# A helical minibinder against SpoVG

The starting design was a 94-residue minibinder with three helices, set against the bacterial putative septation protein SpoVG.

Target sequence: MEITDVKVRKIMSEGRLRAVVSVTIDDMLAVHDIKVVQGDERLFVAMPSRKDENGVFRDIVHPISASARKLFEENVIEAYERQLAILEAEEANENVEEAEEA

Starting binder sequence: DDEDEREEMIAFIKRMLKITTEFLEILEEEYEDDEDDREELDYFREYVKEAAKILEDDDLDEEDLEVAFLLLGSIANYFDDDFAEEFEEFFANQ

Here is the predicted structure of the unmutated complex.
């Protein structure tokens, strides 16, 4: 199993919920609604979930081994941090361009 | 009556925290001799601890509740579906 693409769908600029991410596995299967969450000391990754008949939320898709969990977590966090850096650089450039046009 | 629904959600998530913590303690005793299972349980213990820190705040907002819920929901994701069934049975009996 290989993660063949990671797409950061949305980045939140503030708060504990930081991003919504999609992962593609083996160029064949997409998993949506993976969440990146800011904890006190590190980022956490939460898999997509739905509410069952008893009112308990369960993940729809989840890794079933420590190595798979590490693979998902590392790829998602790396993609988030990379995309965040790109967006911050783009925002800095836009602010400079707006000031020069004024 | 959004305030009443909010208080019910807070109570539900705090109940989730308590039940999830107790379930982890049970699983740690059952799997103490399996290093891979223990590593995975220790990993999810960090999620539970973070949710507990969020819920200690007296002034919880909707994002706090959503994040705590997301963190606690991750515990239903042990190595296989048998753990998920055990969690659901434990939760229903609480």
């Amino acid at each position: 199993m290989e993660i063949t693409d990671v797409k950061v769908r949305k980045i939140m600029s503030e708060g504990r919920l930081r991003a919504v991410v999609s992962v593609t596995i083996d160029d064949m299967l997409a998993v949506h609604d993976i969440k990146v969450v800011q904890g006190d000391e590190r980022l956490f990754v939460a898999m997509p979930s739905r509410k069952d008949e008893n009112g308990v939320f369960r993940d729809i898709v989840h890794p079933i081994s420590a190595s798979a969990r590490k693979l998902f977590e590392e790829n998602v966090i790396e993609a988030y941090e990379r995309q965040l850096a790109i967006l911050e650089a783009e925002e800095a450039n836009e602010n400079v361009e707006e000031a020069e046009e004024a | 009556d959004d305030e009443d629904e909010r208080e019910e959600m807070i109570a539900f998530i705090k109940r989730m925290l308590k039940i999830t913590t107790e379930f982890l303690e049970i699983l740690e005793e059952e799997y103490e001799d399996d290093e891979d299972d223990r590593e995975e349980l220790d990993y999810f213990r960090e999620y539970v601890k973070e949710a507990a820190k969020i819920l200690e705040d007296d002034d919880l907002d909707e994002e706090d509740l959503e994040v705590a819920f997301l963190l606690l929901g991750s515990i239903a994701n042990y190595f296989d579906d048998d753990f998920a069934e055990e969690f659901e049975e434990f939760f229903a009996n609480q």

All structures and effects on binding described here were computational judgments, not measurements.

The binder's second and third helices formed the interface. Its Y47 and L71 rested against F44 on a target strand, and its F69 met target F57. Binder Y43 lay along the target helix bearing R69 and E73, while binder E63 hydrogen-bonded to the loop backbone at target R16 and L17. Salt bridges surrounded these contacts.

Each candidate was made from the best design so far, called the template, and compared with it. Below, residues belong to the binder unless marked as the target's.

## E63D, V67A, L70F and L71T

With these swaps, the binder was predicted to bind worse, and the template stood. The candidate could not be placed reliably, so its contacts were unknown. Shortening E63, V67 and L71 may have weakened their hold on the target's R16 loop, V37 and F44.

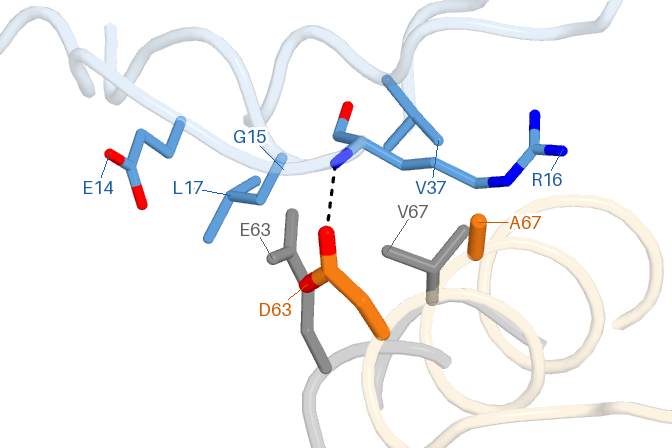
E63D and V67A near target R16, L17 and V37, with old side chains gray, new ones orange and target residues blue. The close-ups each come from a single predicted structure, whose polar contacts are dashed; some don't hold up in repeat predictions, and the text doesn't count them.

## M16N and G73A

According to the structural model, this pair increased binding, and both swaps entered the template. In the third helix, G73 had only grazed target D59, whereas alanine's methyl group reached target F57. Alanine also favors helices more than glycine does. Position 16 made no lasting target contact before or after, so G73A offered the readier explanation, though it was not tested alone.

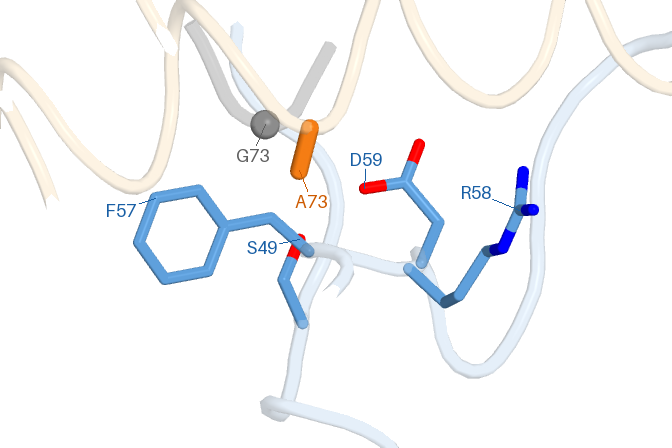
G73A beside target F57, R58 and D59.

## D64Y, F69Y, A76P and D80G

Our model estimated that these swaps diminished binding, and they were dropped. Y64 still touched target R16 but could not form aspartate's salt bridge, while Y69 gained a hydrogen bond to the backbone of target F57. Positions 76 and 80 lost their light contact with target R58. Proline and glycine may also have unsettled the third helix.

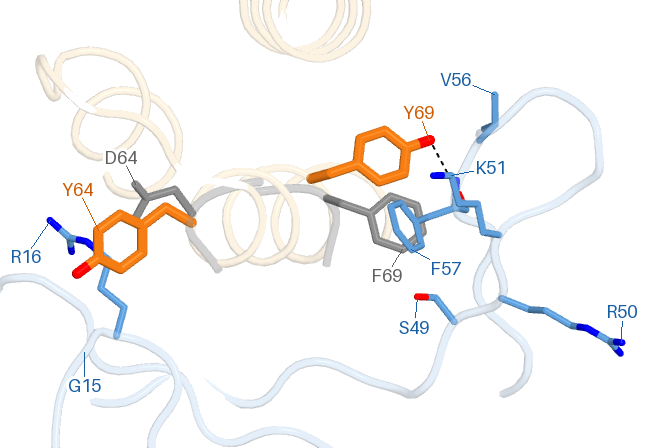
F69Y and D64Y with target R16, V56 and F57.

## E50P and F69Y

With this pair, the binder was expected to bind about equally well, so the template remained. P50 kept glutamate's contacts with target G39 and F44, shedding both an unfavorable charge near target D40 and a hydrogen bond to that residue's backbone. Those effects may have canceled. Y69 stayed against target F57.

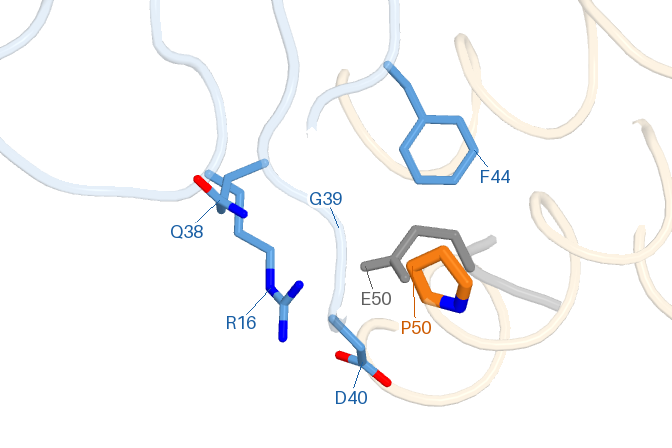
E50P near target G39, D40 and F44.

## F12S and F69Y

According to the structural model, these swaps left binding essentially unaffected, and neither was kept. In the first helix, F12 had touched target K51, G55 and F57, while serine reached only F57. Y69 added hydrogen bonds to the backbone of target S49 and R50, possibly offsetting the smaller contact.

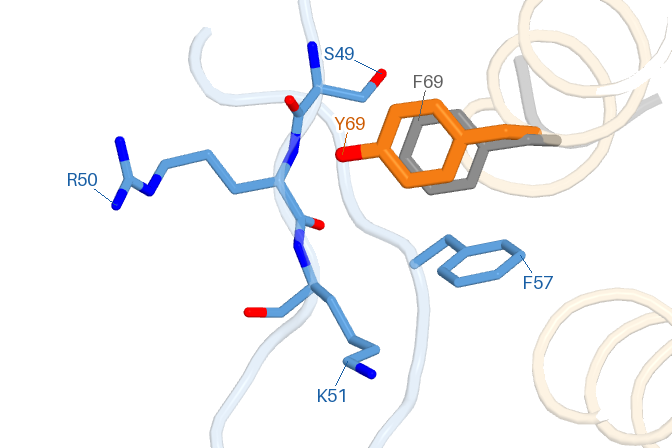
F69Y beside target S49, R50 and F57.

## E46P, E50L, F69M and N77S

Our model estimated that this set greatly boosted binding, and it became the template. L50 put a nonpolar side chain against target G39 and F44, with no negative charge beside target D40. Since E50P had removed that charge without a net gain, leucine's shape may have mattered too. P46 kept touching target F44 but gave up the salt bridge to target R42. M69 retained target F57, and S77 preserved asparagine's hydrogen bond to the backbone of target D59. No single swap could be credited.

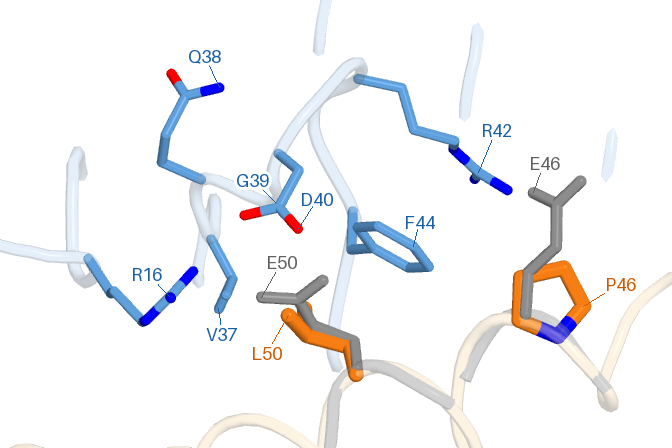
E50L and E46P near target G39, D40, R42 and F44.

## M9S, V67M, L70V and L71F

With these swaps, the binder was predicted to bind far worse, and they were discarded. M67 extended from target V37 to L17, and F71 reached target V37 as well as F44. The shorter V70 lost target K35, and S9 lost a glancing contact with target K51. The contacts did not explain so large a decline, although the bulkier residues may have fitted poorly.

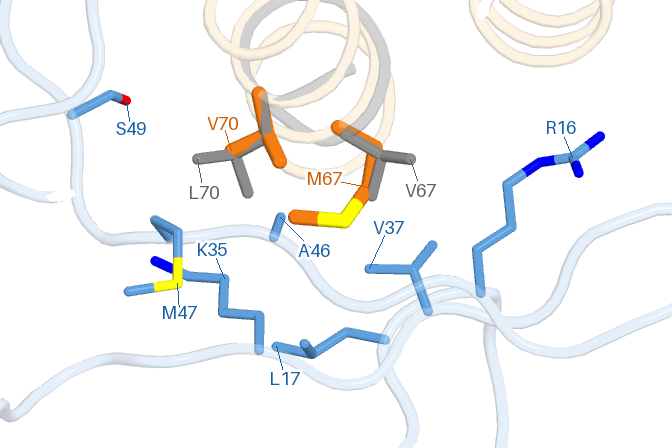
V67M and L70V near target L17, K35, V37 and A46.

## K18R, E40L, Y43F and E88Q

According to the structural model, these swaps increased binding, and all were carried forward. L40 traded a salt bridge with target R69 for contact with target A66. F43 spread across target R69, K70 and E73, where tyrosine had rested on R69 alone. Long charged side chains have hydrocarbon stems, which may explain why nonpolar partners suited this helix. Target R69 found new polar partners in S77 and D81. Positions 18 and 88 stayed off the interface.

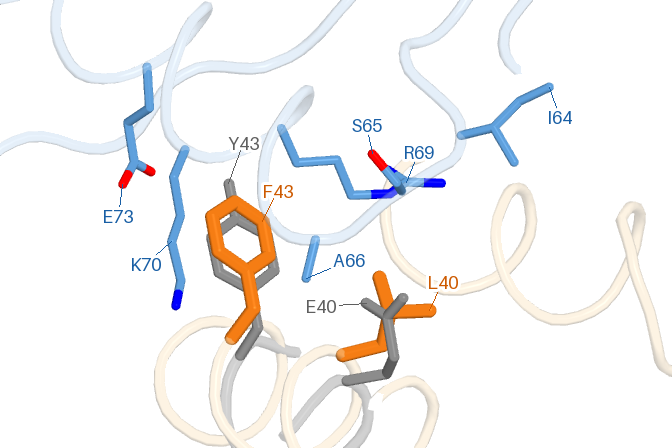
Y43F and E40L against target A66, R69, K70 and E73.

## M9F, D36E and Y47K

Our model estimated that these swaps sharply diminished binding, so the template stood. K47 still touched target F44 and bonded to the backbone of target V45, but lost tyrosine's hydrogen bond to target E73. Nearby, L40 and F43 lost contacts with the target helix, suggesting that the ring had supported this whole patch. F9 reached target F57, and E36 made no lasting contact.

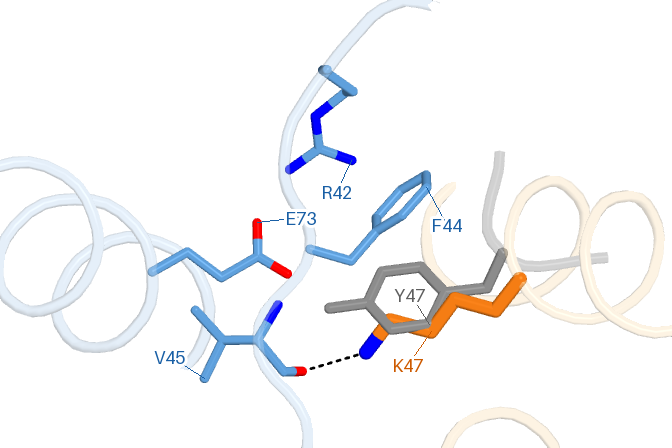
Y47K with target F44, V45 and E73.

## F12E and F91I

With this pair, the binder was expected to bind worse, and neither swap was kept. F12 had covered target G55 and V56. Glutamate instead touched target F57 and formed a salt bridge with target K51, while I91 newly reached target V56. An exposed salt bridge may have been too little compensation for placing charge by a nonpolar surface.

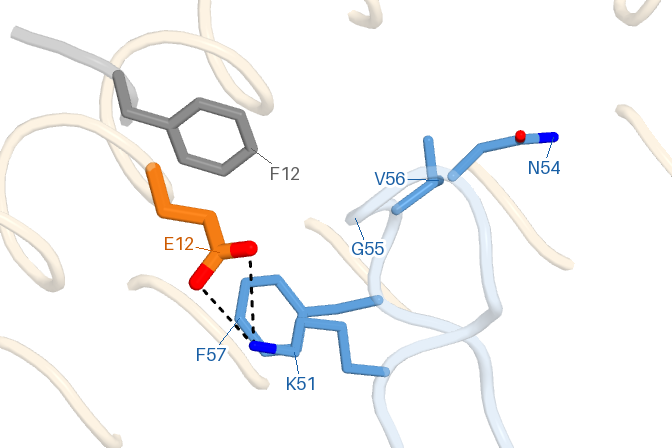
F12E near target K51, G55, V56 and F57.

## F44H, M69K, S74G and E86D

According to the structural model, these swaps decreased binding, and the template remained. H44 kept phenylalanine's contact with target R69 and added a hydrogen bond, while S77 lost its bond to that arginine. K69 still lay against target F57, but brought a charge where methionine had been nonpolar, a possible cost. G74 lost serine's faint contacts with target V45, A46 and M47. Position 86 stayed clear of the target.

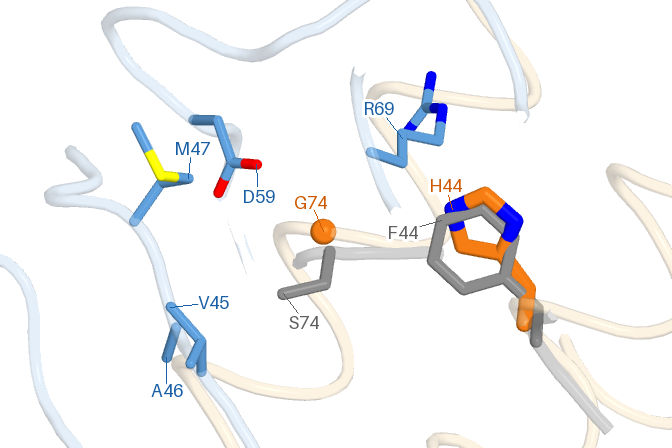
S74G and F44H near target A46, D59 and R69.

## E39A, I54L, E63V and D80A

Our model estimated that this set greatly diminished binding, and it was dropped. V63 lacked the carboxylate that had hydrogen-bonded to the backbone of target R16 and L17. A80 still touched target R58 but lost the salt bridge. These polar losses were plausible causes, since position 39 still skimmed target A66 and position 54 still met target R16.

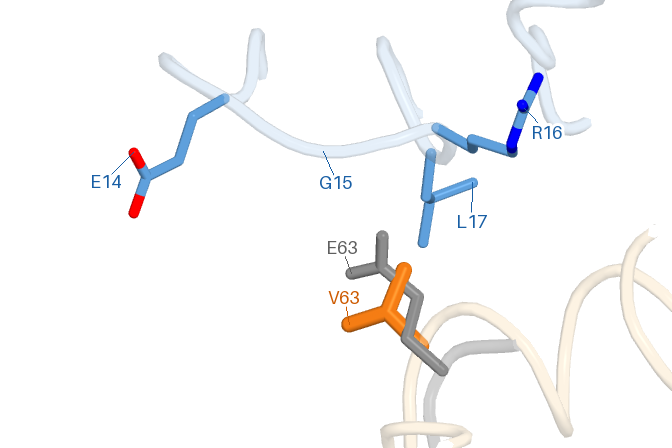
E63V beside target G15, R16 and L17.

## F12E, Y47K and D81H

With these swaps, the binder was predicted to bind far worse, and the template stood. E12 again paired with target K51. K47 touched target F44 but lost the hydrogen bonds to target V45 and E73. H81 met target I64, giving up aspartate's bonds to target H62 and R69. As with the earlier Y47K candidate, L40 and F43 lost contacts, again suggesting a supporting role for tyrosine.

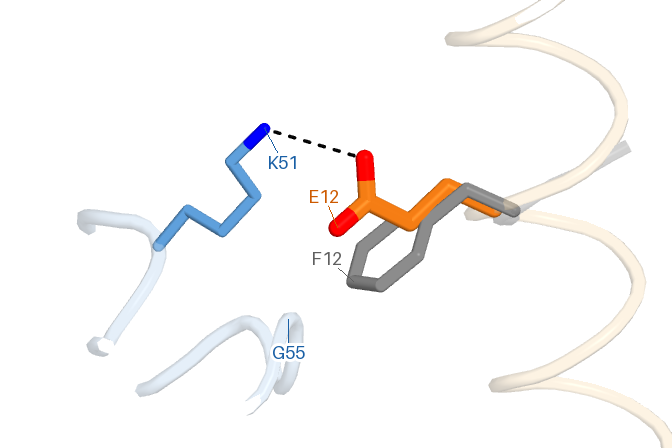
F12E near target K51 and G55, with the old binder laid onto the new pose.

## Y78F and D80A

According to the structural model, this pair strongly decreased binding, and it was discarded. Either ring at position 78 only brushed target R69, whereas A80 lost the salt bridge to target R58. This strengthened the case for an acid at position 80, though a role for the tyrosine hydroxyl could not be excluded.

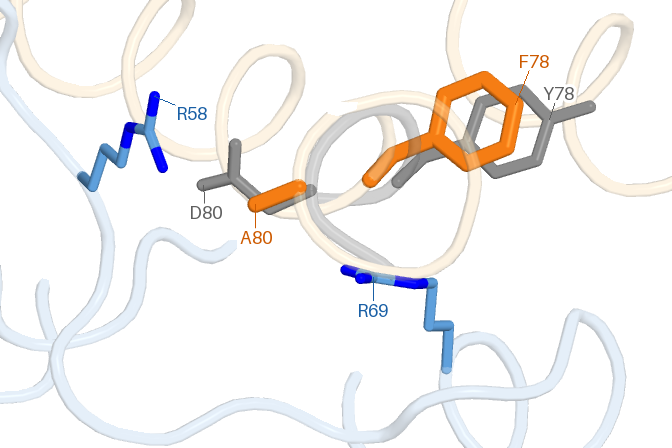
D80A and Y78F with target R58 and R69.

## F43I, Y47F, I54R and A73E

Our model estimated that these swaps sharply diminished binding, so the template remained. No dependable pose emerged, leaving only chemical inference. The swaps removed the ring at position 43 and the hydroxyl at position 47. They also put a positive charge where I54 had met target R16, and a large acid where A73 had met target F57 and R58.

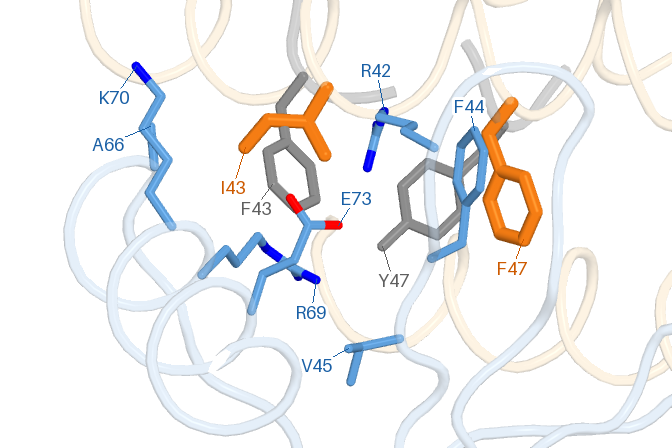
Y47F and F43I near target F44, V45, R69 and E73, with the variant laid onto the earlier design's pose.

## D36E, S74G and F91I

With these swaps, the binder was expected to bind better, and the candidate became the template. D36 had made no lasting contact, but the longer E36 touched target S65 and hydrogen-bonded to the backbone of target A66. G74 may have let the third helix settle closer, as A76 and D80 now lay against target R58. I91 stayed off the target. Each swap had earlier appeared in a losing candidate, showing how little a group's outcome revealed about one member.

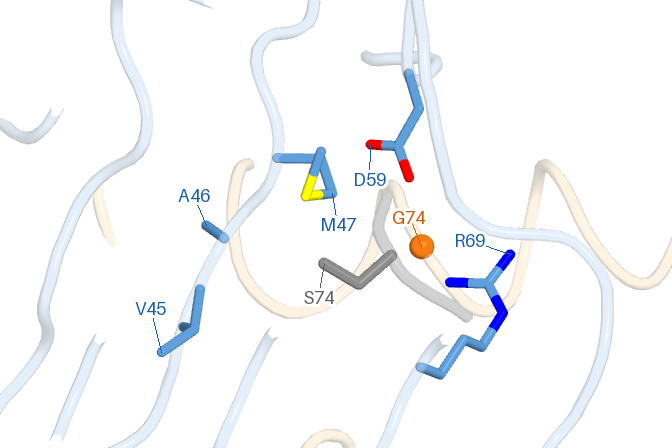
S74G near target V45, A46, M47 and D59.

## L40Y and F87I

According to the structural model, this pair strongly decreased binding, and neither swap was kept. Y40 touched target S65 as well as A66, but E36 lost its hydrogen bond there, perhaps displaced by the ring. I87 lost phenylalanine's slight contact with target R58, and A76 also left that residue.

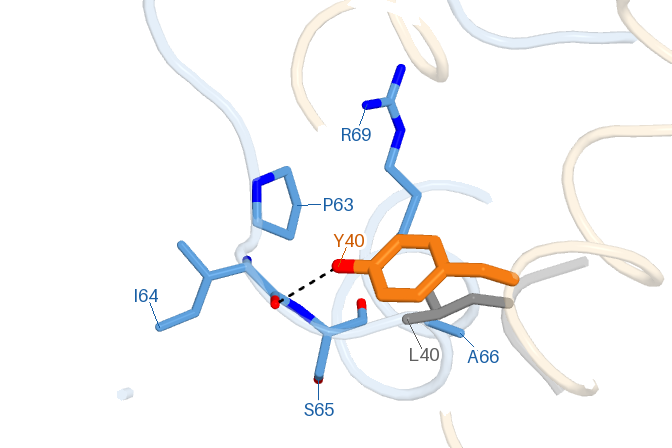
L40Y beside target S65 and A66.

## A73W and S77E

Our model estimated that these swaps greatly diminished binding, and the template stood. W73 kept target F57 and reached target S49, but left target R58. E77 formed a salt bridge with that arginine while losing serine's hydrogen bond to the backbone of target D59. Larger side chains may have held the helix away from this strand.

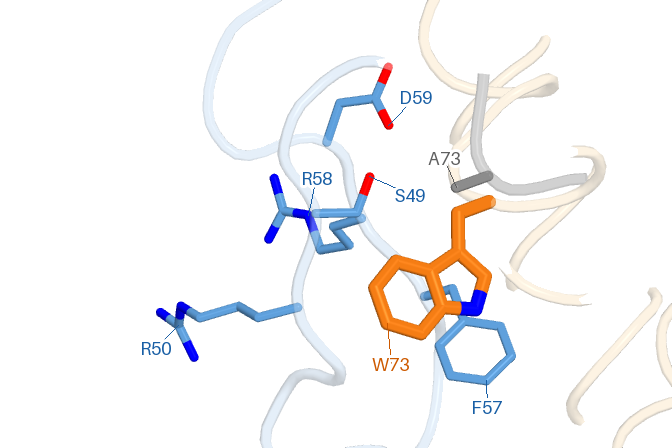
A73W near target S49, F57 and R58.

## E39A, F43V, F44Y and A73W

With these swaps, the binder was predicted to bind far worse, and they were dropped. V43 reached target A66 but lost target E73, Y44 hydrogen-bonded to target R69 instead of resting against it, and A39 lost a faint contact with target K70. W73 added contact with target V56 and a bond to the backbone of target F57. Yet A76 again left target R58, consistent with tryptophan being too bulky.

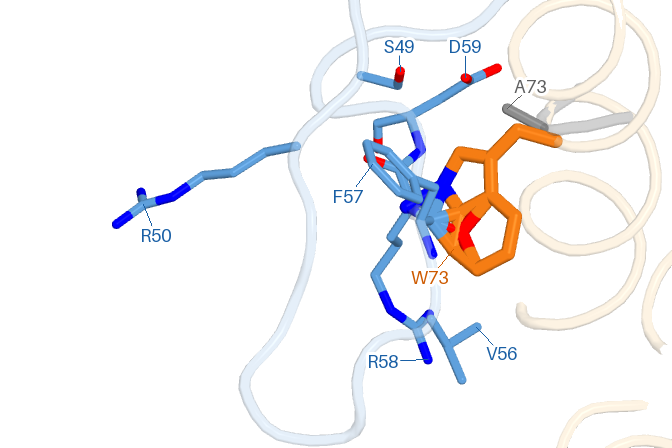
A73W with target V56, F57 and R58.

## The final design

The best design was the candidate that introduced D36E, S74G and F91I. It also carried M16N, G73A, E46P, E50L, F69M, N77S, K18R, E40L, Y43F and E88Q. It was predicted to bind far better than the starting design, with a confidently modelled interface.

Final binder sequence: DDEDEREEMIAFIKRNLRITTEFLEILEEEYEDDEEDRELLDFFRPYVKLAAKILEDDDLDEEDLEVAMLLLAGIASYFDDDFAEEFQEFIANQ

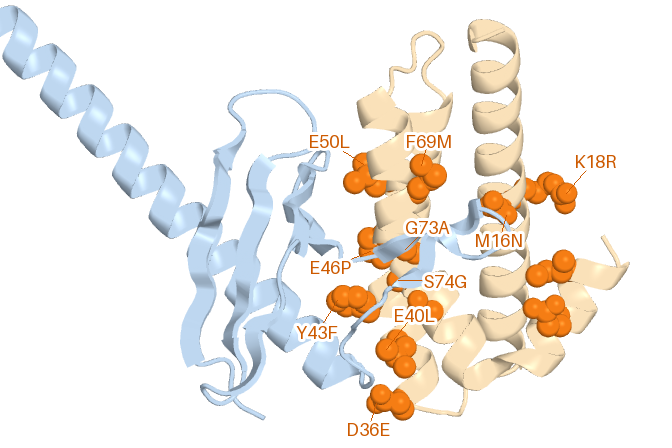
The whole final complex, with the target pale blue, the binder pale orange and side chains that differ from the start as orange spheres.

## What this target wants from a binder

The predictions favor nonpolar cover for the target's strands: P46, Y47, L50 and L71 around target F44, V67 on target V37, and M69, L70 and a small A73 against target F57. Along the target helix, they favor leucine at position 40 and phenylalanine at positions 43 and 44.

They also favor well-placed polar groups. Y47 links target V45 and E73, while E36, E63 and S77 hydrogen-bond to the target backbone. D80 pairs with target R58, and D81 bonds to target H62.

Swaps were always made in groups, so the cautions are inferences. The predictions argue against bulk at position 73, charge at positions 12 and 69, and losing the rings at positions 43 and 47 or the glutamate at 63 and aspartate at 80. Extra contacts alone did not ensure better predicted binding, and larger side chains often gained them while their neighbors lost hold.